A binder at this site had to cover greasy leucine, valine and alanine side chains while also satisfying the acids, amides and histidines scattered among them. The surface, mostly helical with a short stretch of loop, belonged to a bacterial PIN domain-containing protein, and the binder was a 117-residue nanobody. All structures and binding effects here were model predictions, and experiments might show something different.

Target sequence: MRILFDTNVLLDALLARAPHQHNAVRLLDAVETGRLEGCLAATTLTTLAYFLERAYGPAQTRDDLAHLLRRFEVLPVTRQTIEAALGAGWKDFEDAVLHEAARLADADSLVTRNAPDFRAATLSVYTPAELLAALA

Starting nanobody: QVQLQESGGGLVQPGGSLRLSCAASGFPLRTYILRWYRQAPGEEREFVAFIRPWVGSTNYADSVKGRFTISRDNGKNTLYLQMNSLKPEDTAVYFCVASEDEDVRSWGQGTQVTVSS

Predicted complex (target, then binder):
């Protein structure tokens, strides 16, 4: 099952953002053990770099990004992705880009802690708690 | 809400080694930013080392690099500080700290390390 991770789920885990970090880390462990096939949009990596560099500095951020690349599939964000996201008309453009990157790469679903932001999604949307329950 | 308890402090000769432990209850330590701090008499608390959630990458104060190693055992829910080549200036109370975000911290009570002849 190929799951696109919303950027905030990764930030919750990597920055220990309460109370969300616990379920986020459990999902990252599921990717690490092969129970999930984790996907990231290419733009997620640049957003992670921004926040992680502010929190931990550049050397630690390079380690985090390298760790993610060994475990996650990186989905392209191309002109086609951007055009599709603009045409979708979502309130939050970044969320539309994540959804369209997943859809164009034939991912099965998304995981996000803010499902209302994805109410227009055509893919299945899980919260971290819902996805963990589905894995049990 | 995580609760922390240090152990493993004591008296040791210069050049010796100690291993500090910080046992946690409540939540998995793997989900926190974990740090060791130390405080010598009359001084402010000084950063020693950290280990980060999930990835587990580490960083050290310059004064301890190459001598101290921070690590985490997820199965025992315990943080460690291995201290080698100890010097008298390492004498301090050592605290473990679990952080959520940058501003929310849970502190242990501290364990005394004394390095003397």
């Amino acid at each position: 099952m190929r799951i696109l991770f919303d950027t905030n789920v990764l930030l919750d885990a990597l920055l220990a953002r309460a109370p969300h970090q616990h379920n986020a880390v459990r999902l990252l462990d599921a990717v690490e053990t092969g129970r999930l096939e984790g996907c990231l949009a290419a733009t997620t990596l640049t957003t992670l770099a921004y926040f992680l560099e502010r929190a931990y500095g550049p050397a630690q951020t390079r380690d985090d990004l390298a760790h993610l690349l060994r475990r996650f599939e990186v989905l392209p964000v191309t002109r086609q992705t951007i055009e599709a996201a603009l045409g979708a008309g979502w309130k939050d453009f970044e969320d539309a880009v994540l959804h369209e990157a997943a859809r164009l790469a034939d991912a099965d679903s998304l995981v996000t802690r803010n499902a209302p932001d994805f109410r227009a999604a055509t893919l299945s949307v899980y919260t971290p708690a819902e996805l963990l329950a589905a894995l049990a | 809400q995580v609760q922390l308890q240090e152990s493993g402090g004591g008296l040791v000769q210069p050049g010796g080694s100690l291993r500090l432990s910080c046992a946690a209850s409540g939540f998995p330590l793997r989900t926190y930013i974990l740090r060791w701090y130390r405080q010598a008499p009359g001084e402010e608390r000084e950063f020693v080392a950290f280990i980060r959630p999930w990835v587990g990458s580490t960083n050290y104060a310059d004064s301890v690099k190459g001598r101290f190693t921070i690590s985490r055992d997820n199965g025992k829910n315990t943080l460690y500080l291995q201290m080698n080549s100890l010097k008298p200036e390492d004498t301090a109370v050592y605290f473990c700290v679990a952080s959520e975000d940058e501003d929310v911290r849970s502190w242990g009570q501290g364990t005394q390390v004394t390095v003397s002849s």

Residues were numbered sequentially along each chain, with no antibody numbering scheme. Every swap was made in the binder, and each mutant was built on and compared with the running best, at first the starting nanobody.

## Mutant 1: Y32I

With Y32I swapped in, the nanobody ended up a far weaker predicted binder. Its Y32, in CDR1, had rested against target H22, but with isoleucine the model could not place the binder reliably. Trading a flat ring for a side chain branched close to the backbone may have disturbed the loop. The swap was dropped.

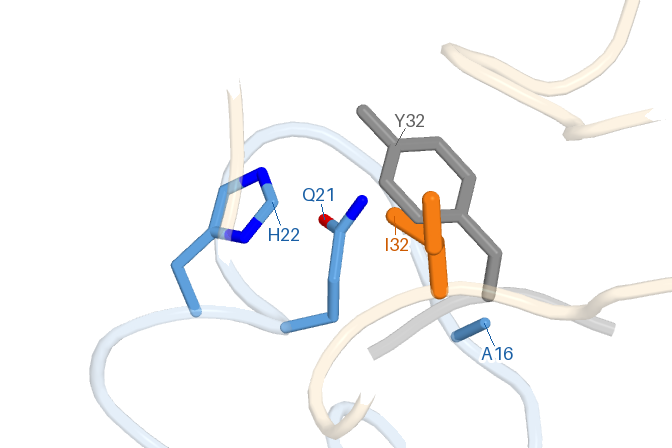
Y32I beside target A16, Q21 and H22, with the old side chain in gray, the new one in orange and target residues in blue. Each close-up shows one of several predicted models, with close polar atoms joined by dashes; the text counts only contacts that most of the models share.

## Mutant 2: Y32L

One would have expected the Y32L variant to bind about as tightly as the running best. Leucine gave up the contact with target H22 and only grazed A16 and Q21, while binder D101 gained a backbone hydrogen bond with target L15. The ring thus appeared dispensable, and isoleucine's problem was more likely its shape. Y32 stayed.

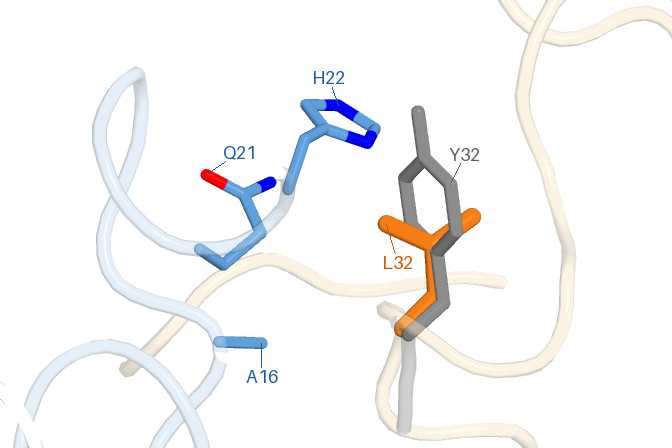
Y32L near target A16, Q21 and H22.

## Mutant 3: R52Q

In comparison to the running best, the binder carrying R52Q showed a large loss of predicted affinity. In CDR2, R52 had lain against target Y56 and Q60, hydrogen-bonded to the Q60 backbone and formed a salt bridge with D64. Glutamine yielded no dependable complex, plausibly in part because a shorter, neutral amide could not replace that charge pair. Arginine was retained.

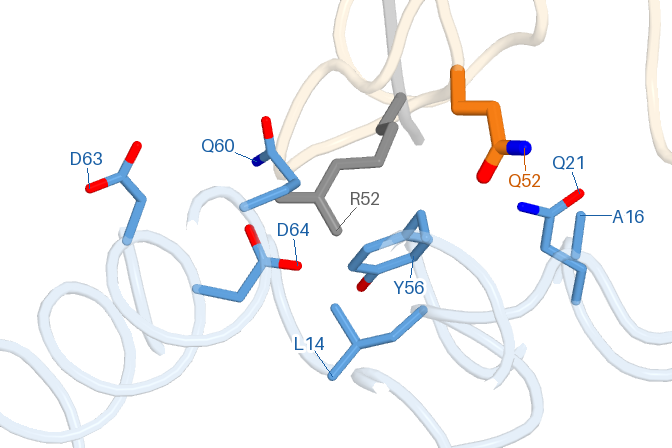
R52Q with nearby target residues, including Y56, Q60 and D64.

## Mutant 4: I33W/S57R

Per the model, binding after I33W/S57R moved sharply downward. Binder I33 had touched target A16, and binder S57 had skimmed Q60, D63 and D64. Both replacements were much bulkier, and the model settled on no trustworthy arrangement. Crowding could have outweighed any attraction between arginine and the acids, but neither swap was tested alone, and neither was kept.

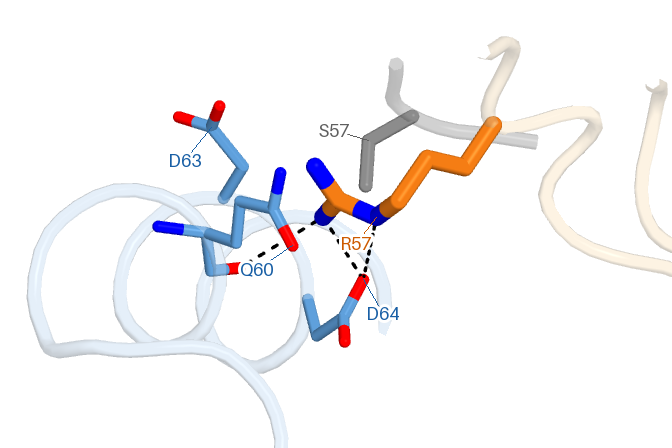
S57R facing target Q60, D63 and D64.

## Mutant 5: R30Q/E100L

R30Q/E100L rendered the binder less potent in the prediction. Binder Q30 still touched target V25 but lacked the arginine's salt bridge with D29. In CDR3, L100 extended the glutamate's contact with target A18 to A16 and Q21, while binder R52 lost its hydrogen bond to the Q60 backbone. The missing salt bridge was a plausible cost, though the two swaps could not be separated. Both were discarded.

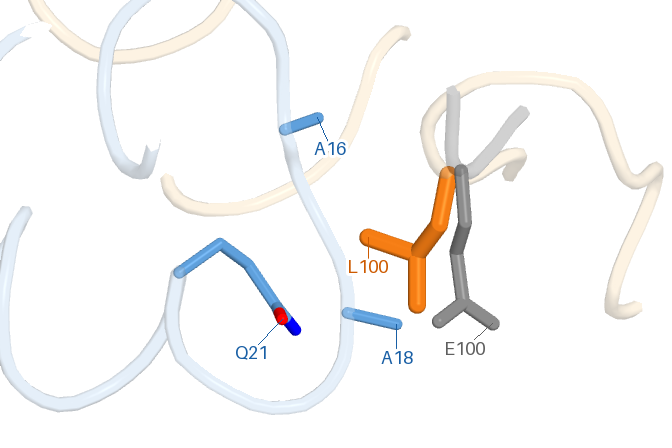
E100L against target A16, A18 and Q21.

## Mutant 6: T31L

Swapping in T31L left a weaker predicted binder. Its CDR1 threonine had hydrogen-bonded to target H22 and nestled against H22 and V25. Leucine, larger and without a hydroxyl, met target R26 and D29 instead as the whole pose shifted. Binder E100 picked up a hydrogen bond to H22, but binder F27 and Y32 both lost touch with that histidine. The spot seemed to suit a small polar residue, and T31 remained.

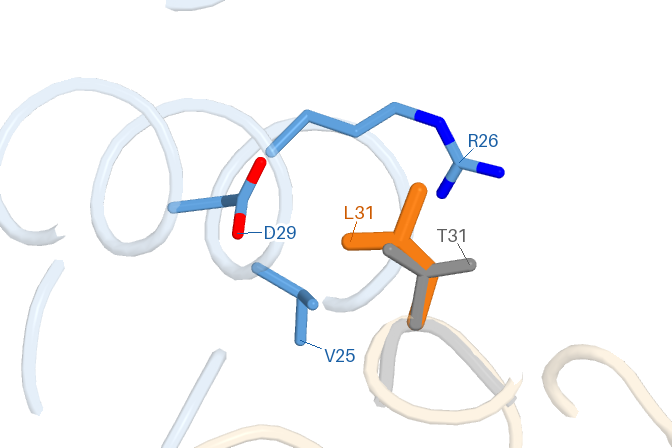
T31L near target V25, R26 and D29, with the old binder laid onto the new pose.

## Mutant 7: V55L

The V55L variant was expected to bind more tightly than the running best. In CDR2, valine had touched target D64 and H67, whereas leucine leaned on H67 alone, and binder D101 gained a hydrogen bond to the target A18 backbone. The longer side chain may have fitted the histidine ring better, though the contacts did not clearly explain the gain. This mutant became the running best.

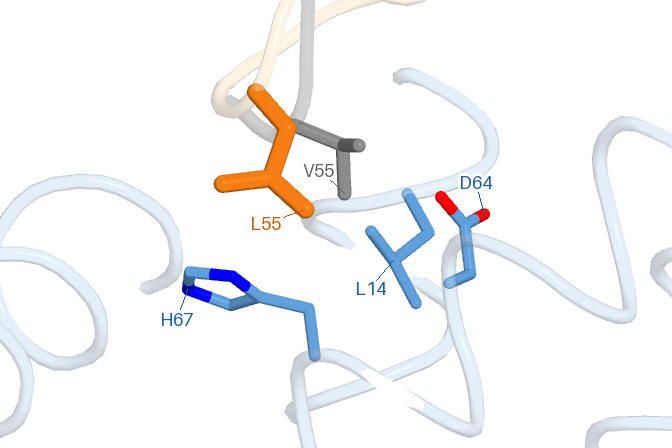
V55L among target L14, D64 and H67.

## Mutant 8: S57T

Compared with the running best, the binder carrying S57T showed essentially no change in predicted affinity. Threonine, like serine, only brushed target Q60 and D64, so the extra methyl group apparently had little to do at this edge. Binder R52 gained a hydrogen bond to Q60 without evident benefit, and S57 stayed.

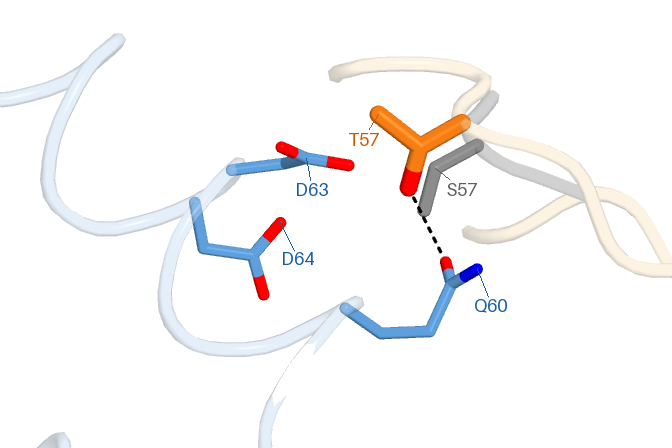
S57T alongside target Q60, D63 and D64.

## Mutant 9: R52A/W54F

Modelled binding after R52A/W54F fell steeply, and no convincing complex emerged. Binder W54 had sat among target L14, L28, H67 and L68 while hydrogen-bonding to D29. Phenylalanine offered a smaller ring with no donor, and alanine at binder position 52 could not form the salt bridge with target D64. Since R52Q alone had been similarly damaging, the tryptophan's own importance remained unresolved. Neither swap was carried forward.

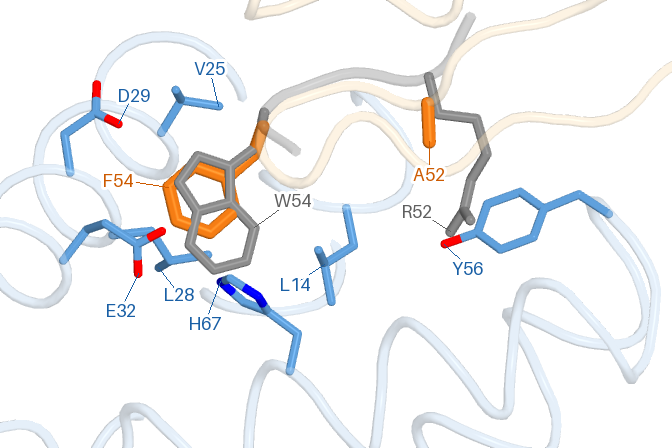
W54F and R52A, with target residues including L14, L28, D29, Y56 and H67.

## Mutant 10: F27L/L55I

F27L/L55I left the binder about equally potent in the model. Binder L27 kept the phenylalanine's contact with target H22, and I55 touched target L14 and D64 as well as H67. Binder D101 traded its hydrogen bond to target A18 for a backbone one with L15 and a contact with R17. Both positions seemed to tolerate a similar hydrophobe, unless opposing effects cancelled. The running best was unchanged.

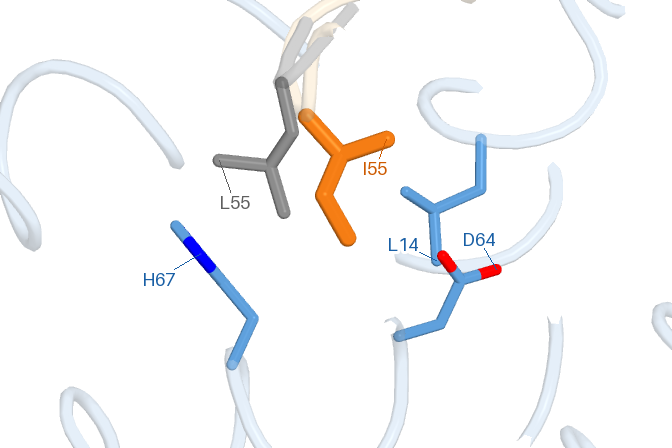
L55I next to target L14, D64 and H67.

## Mutant 11: R52K

With R52K in place, the nanobody came out a stronger predicted binder. Lysine preserved the contact with target Y56 and the salt bridge with D64, and hydrogen-bonded to the Q60 side chain where arginine had used the backbone. Binder D101 gained a backbone bond with target L15 but lost the one to A18, and binder E100 lost its bond to Q21. The slimmer cation may have fitted better while keeping the charge that glutamine lacked. R52K joined V55L in the running best.

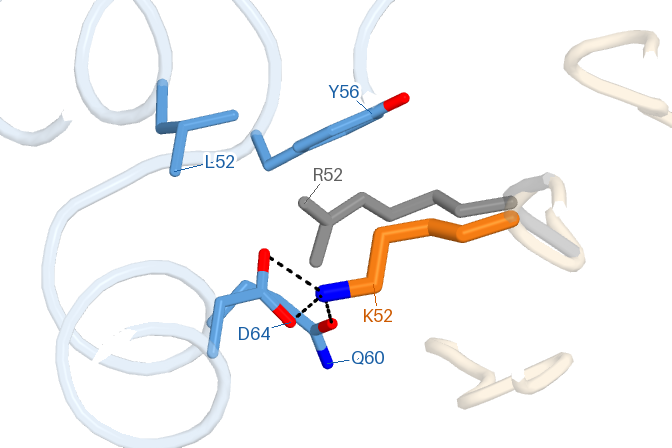
R52K surrounded by target L52, Y56, Q60 and D64.

## Mutant 12: Y32H/D101G

One would have expected the Y32H/D101G variant to bind more tightly than the running best. Binder H32 made only glancing contact with target A16, Q21 and H22. G101 lost the aspartate's contact with target R17 but kept the backbone hydrogen bonds with L15 and A16, which needed no side chain.

Elsewhere, binder P28 replaced F27 against target H22, and binder T31 and E100 engaged Q21, the latter by a hydrogen bond. Smaller residues may have let CDR1 and CDR3 settle more comfortably, though neither swap could be credited alone. Both entered the running best.

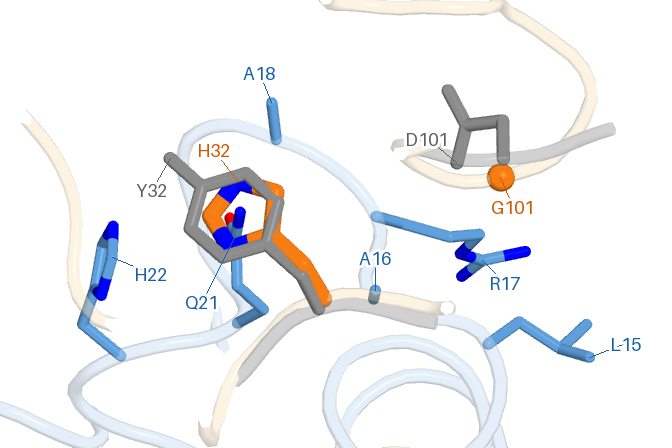
D101G and Y32H beside target L15, A16, R17, A18, Q21 and H22.

## Mutant 13: P53G

Against the running best, the binder carrying P53G showed a large drop in predicted affinity. Its CDR2 proline had pressed against target L14, whereas glycine held no lasting contact. CDR1 also changed its grip: despite some new contacts, binder T31 lost its hydrogen bond to target H22, and binder I33 moved from L15 to A16. Proline probably supplied both a nonpolar surface and loop stiffness, and it was retained.

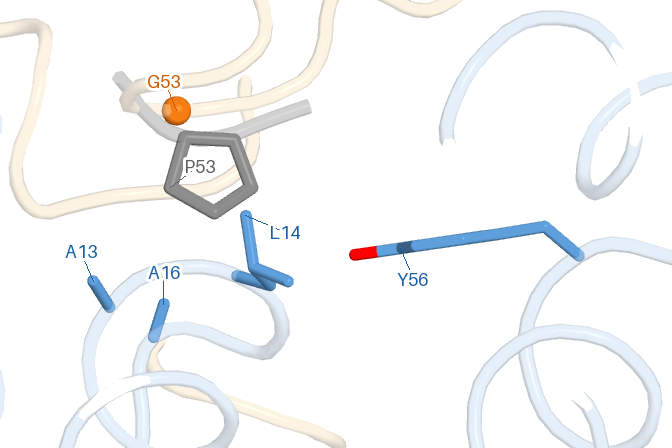
P53G near target A13, L14, A16 and Y56.

## Mutant 14: K52G

Per the model, K52G moved binding downward. Glycine scarcely reached target Y56 and lost both the hydrogen bond to Q60 and the salt bridge with D64. Binder L55 and S57 made new contacts, but W54 came away from target H67. The loss was milder than with R52Q, although on a different background, which suggested that the positive charge helped without being essential for docking. K52 stayed.

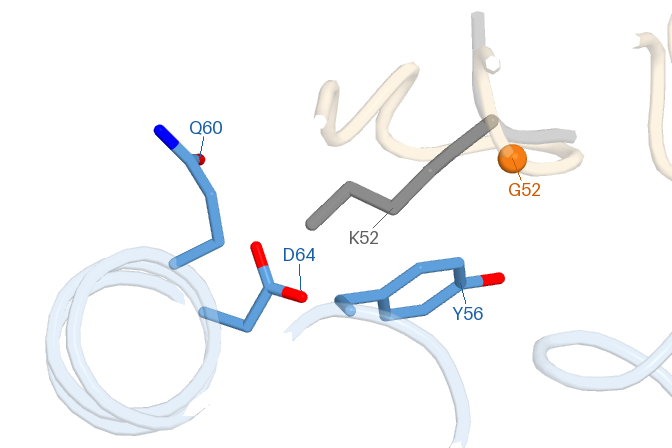
K52G opposite target Y56, Q60 and D64.

## Mutant 15: T31K

T31K made the binder far less potent in the prediction, with no reliable placement on the target. Threonine had fitted against target Q21, H22 and V25, hydrogen-bonding to H22. Lysine was probably too long for this spot, and its charge may have been unwelcome near target R26. The swap was dropped.

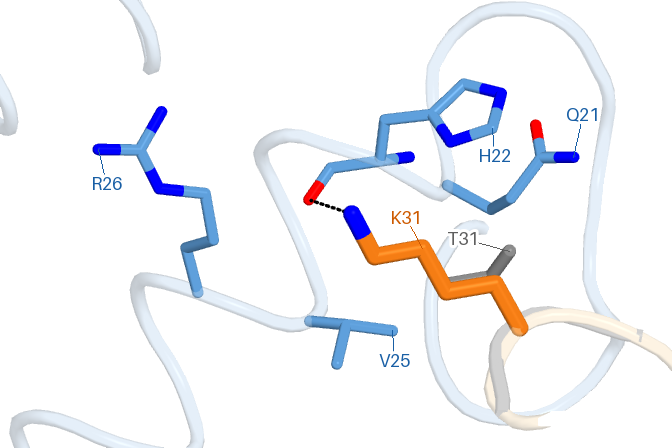
T31K by target Q21, H22, V25 and R26.

## Mutant 16: T31D

Swap in T31D, and the result was a weaker predicted binder. Aspartate reproduced the threonine's contacts with target Q21, H22 and V25, including the hydrogen bond, and only the contact between binder P28 and target H22 disappeared. That explained little, though partly burying a carboxylate beside a valine could have been costly. T31 was kept.

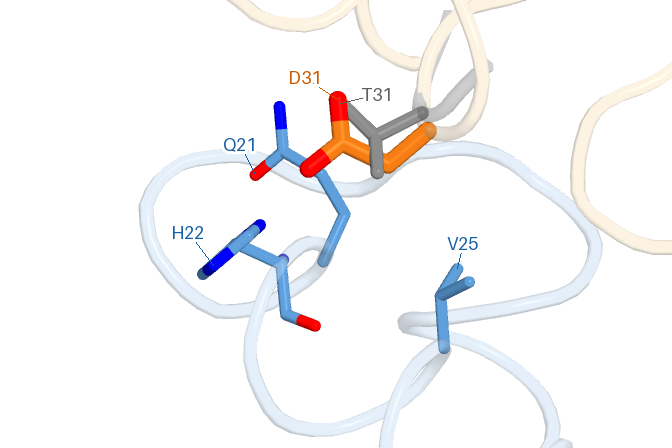
T31D against target Q21, H22 and V25.

## Mutant 17: L55N

The L55N variant was expected to bind more weakly than the running best. Leucine had rested on target H67, while asparagine, similar in size but polar, hardly met either H67 or D64. Together with the valine and isoleucine variants, this suggested a preference for a fairly large aliphatic side chain. L55 remained.

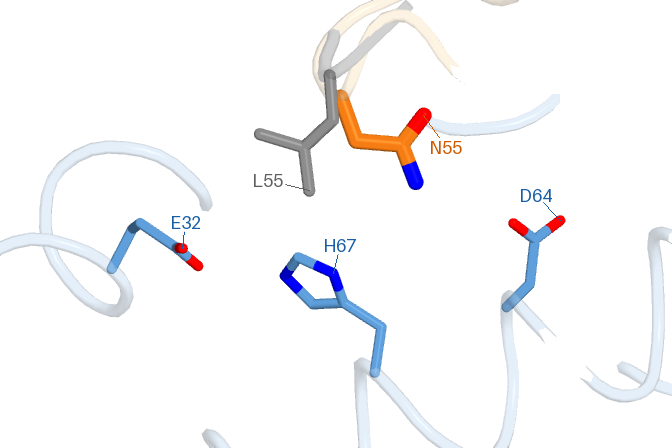
L55N near target E32, D64 and H67.

## What the target wanted

The overall best was mutant 12, which carried Y32H/R52K/V55L/D101G. It had a confidently modelled interface and was predicted to bind far better than the starting nanobody.

Final nanobody: QVQLQESGGGLVQPGGSLRLSCAASGFPLRTHILRWYRQAPGEEREFVAFIKPWLGSTNYADSVKGRFTISRDNGKNTLYLQMNSLKPEDTAVYFCVASEGEDVRSWGQGTQVTVSS

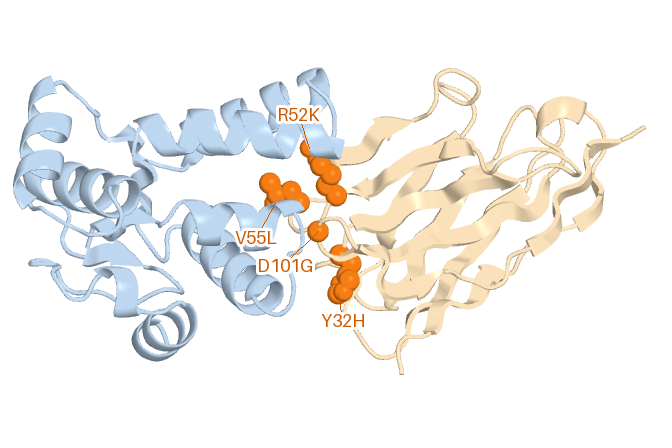
The whole final complex, with the target in pale blue, the binder in pale orange and side chains that differ from the start as orange spheres.

In the binder's CDR2, the predictions favored a cation at position 52, lysine over arginine, to pair with target D64 and engage Y56 and Q60. They favored proline at 53 against target L14, and leucine, or possibly isoleucine, at 55 against H67. Binder W54 joined nonpolar contact with target L14, V25, L28 and H67 to a hydrogen bond with D29, although it was never changed alone.

In CDR1, the predictions favored small, neutral threonine at 31, hydrogen-bonded to target H22. Binder R30 paired with target D29, but its contribution was not isolated. CDR3 held target L15 and A16 through the backbone of position 101, where glycine sufficed alongside histidine at 32, and binder E100 hydrogen-bonded to target Q21.

The changes to avoid, on these predictions, were bulk or charge at binder position 31, isoleucine at 32, a neutral residue at 52, glycine at 53, polar asparagine at 55, and enlarging 33 and 57 together.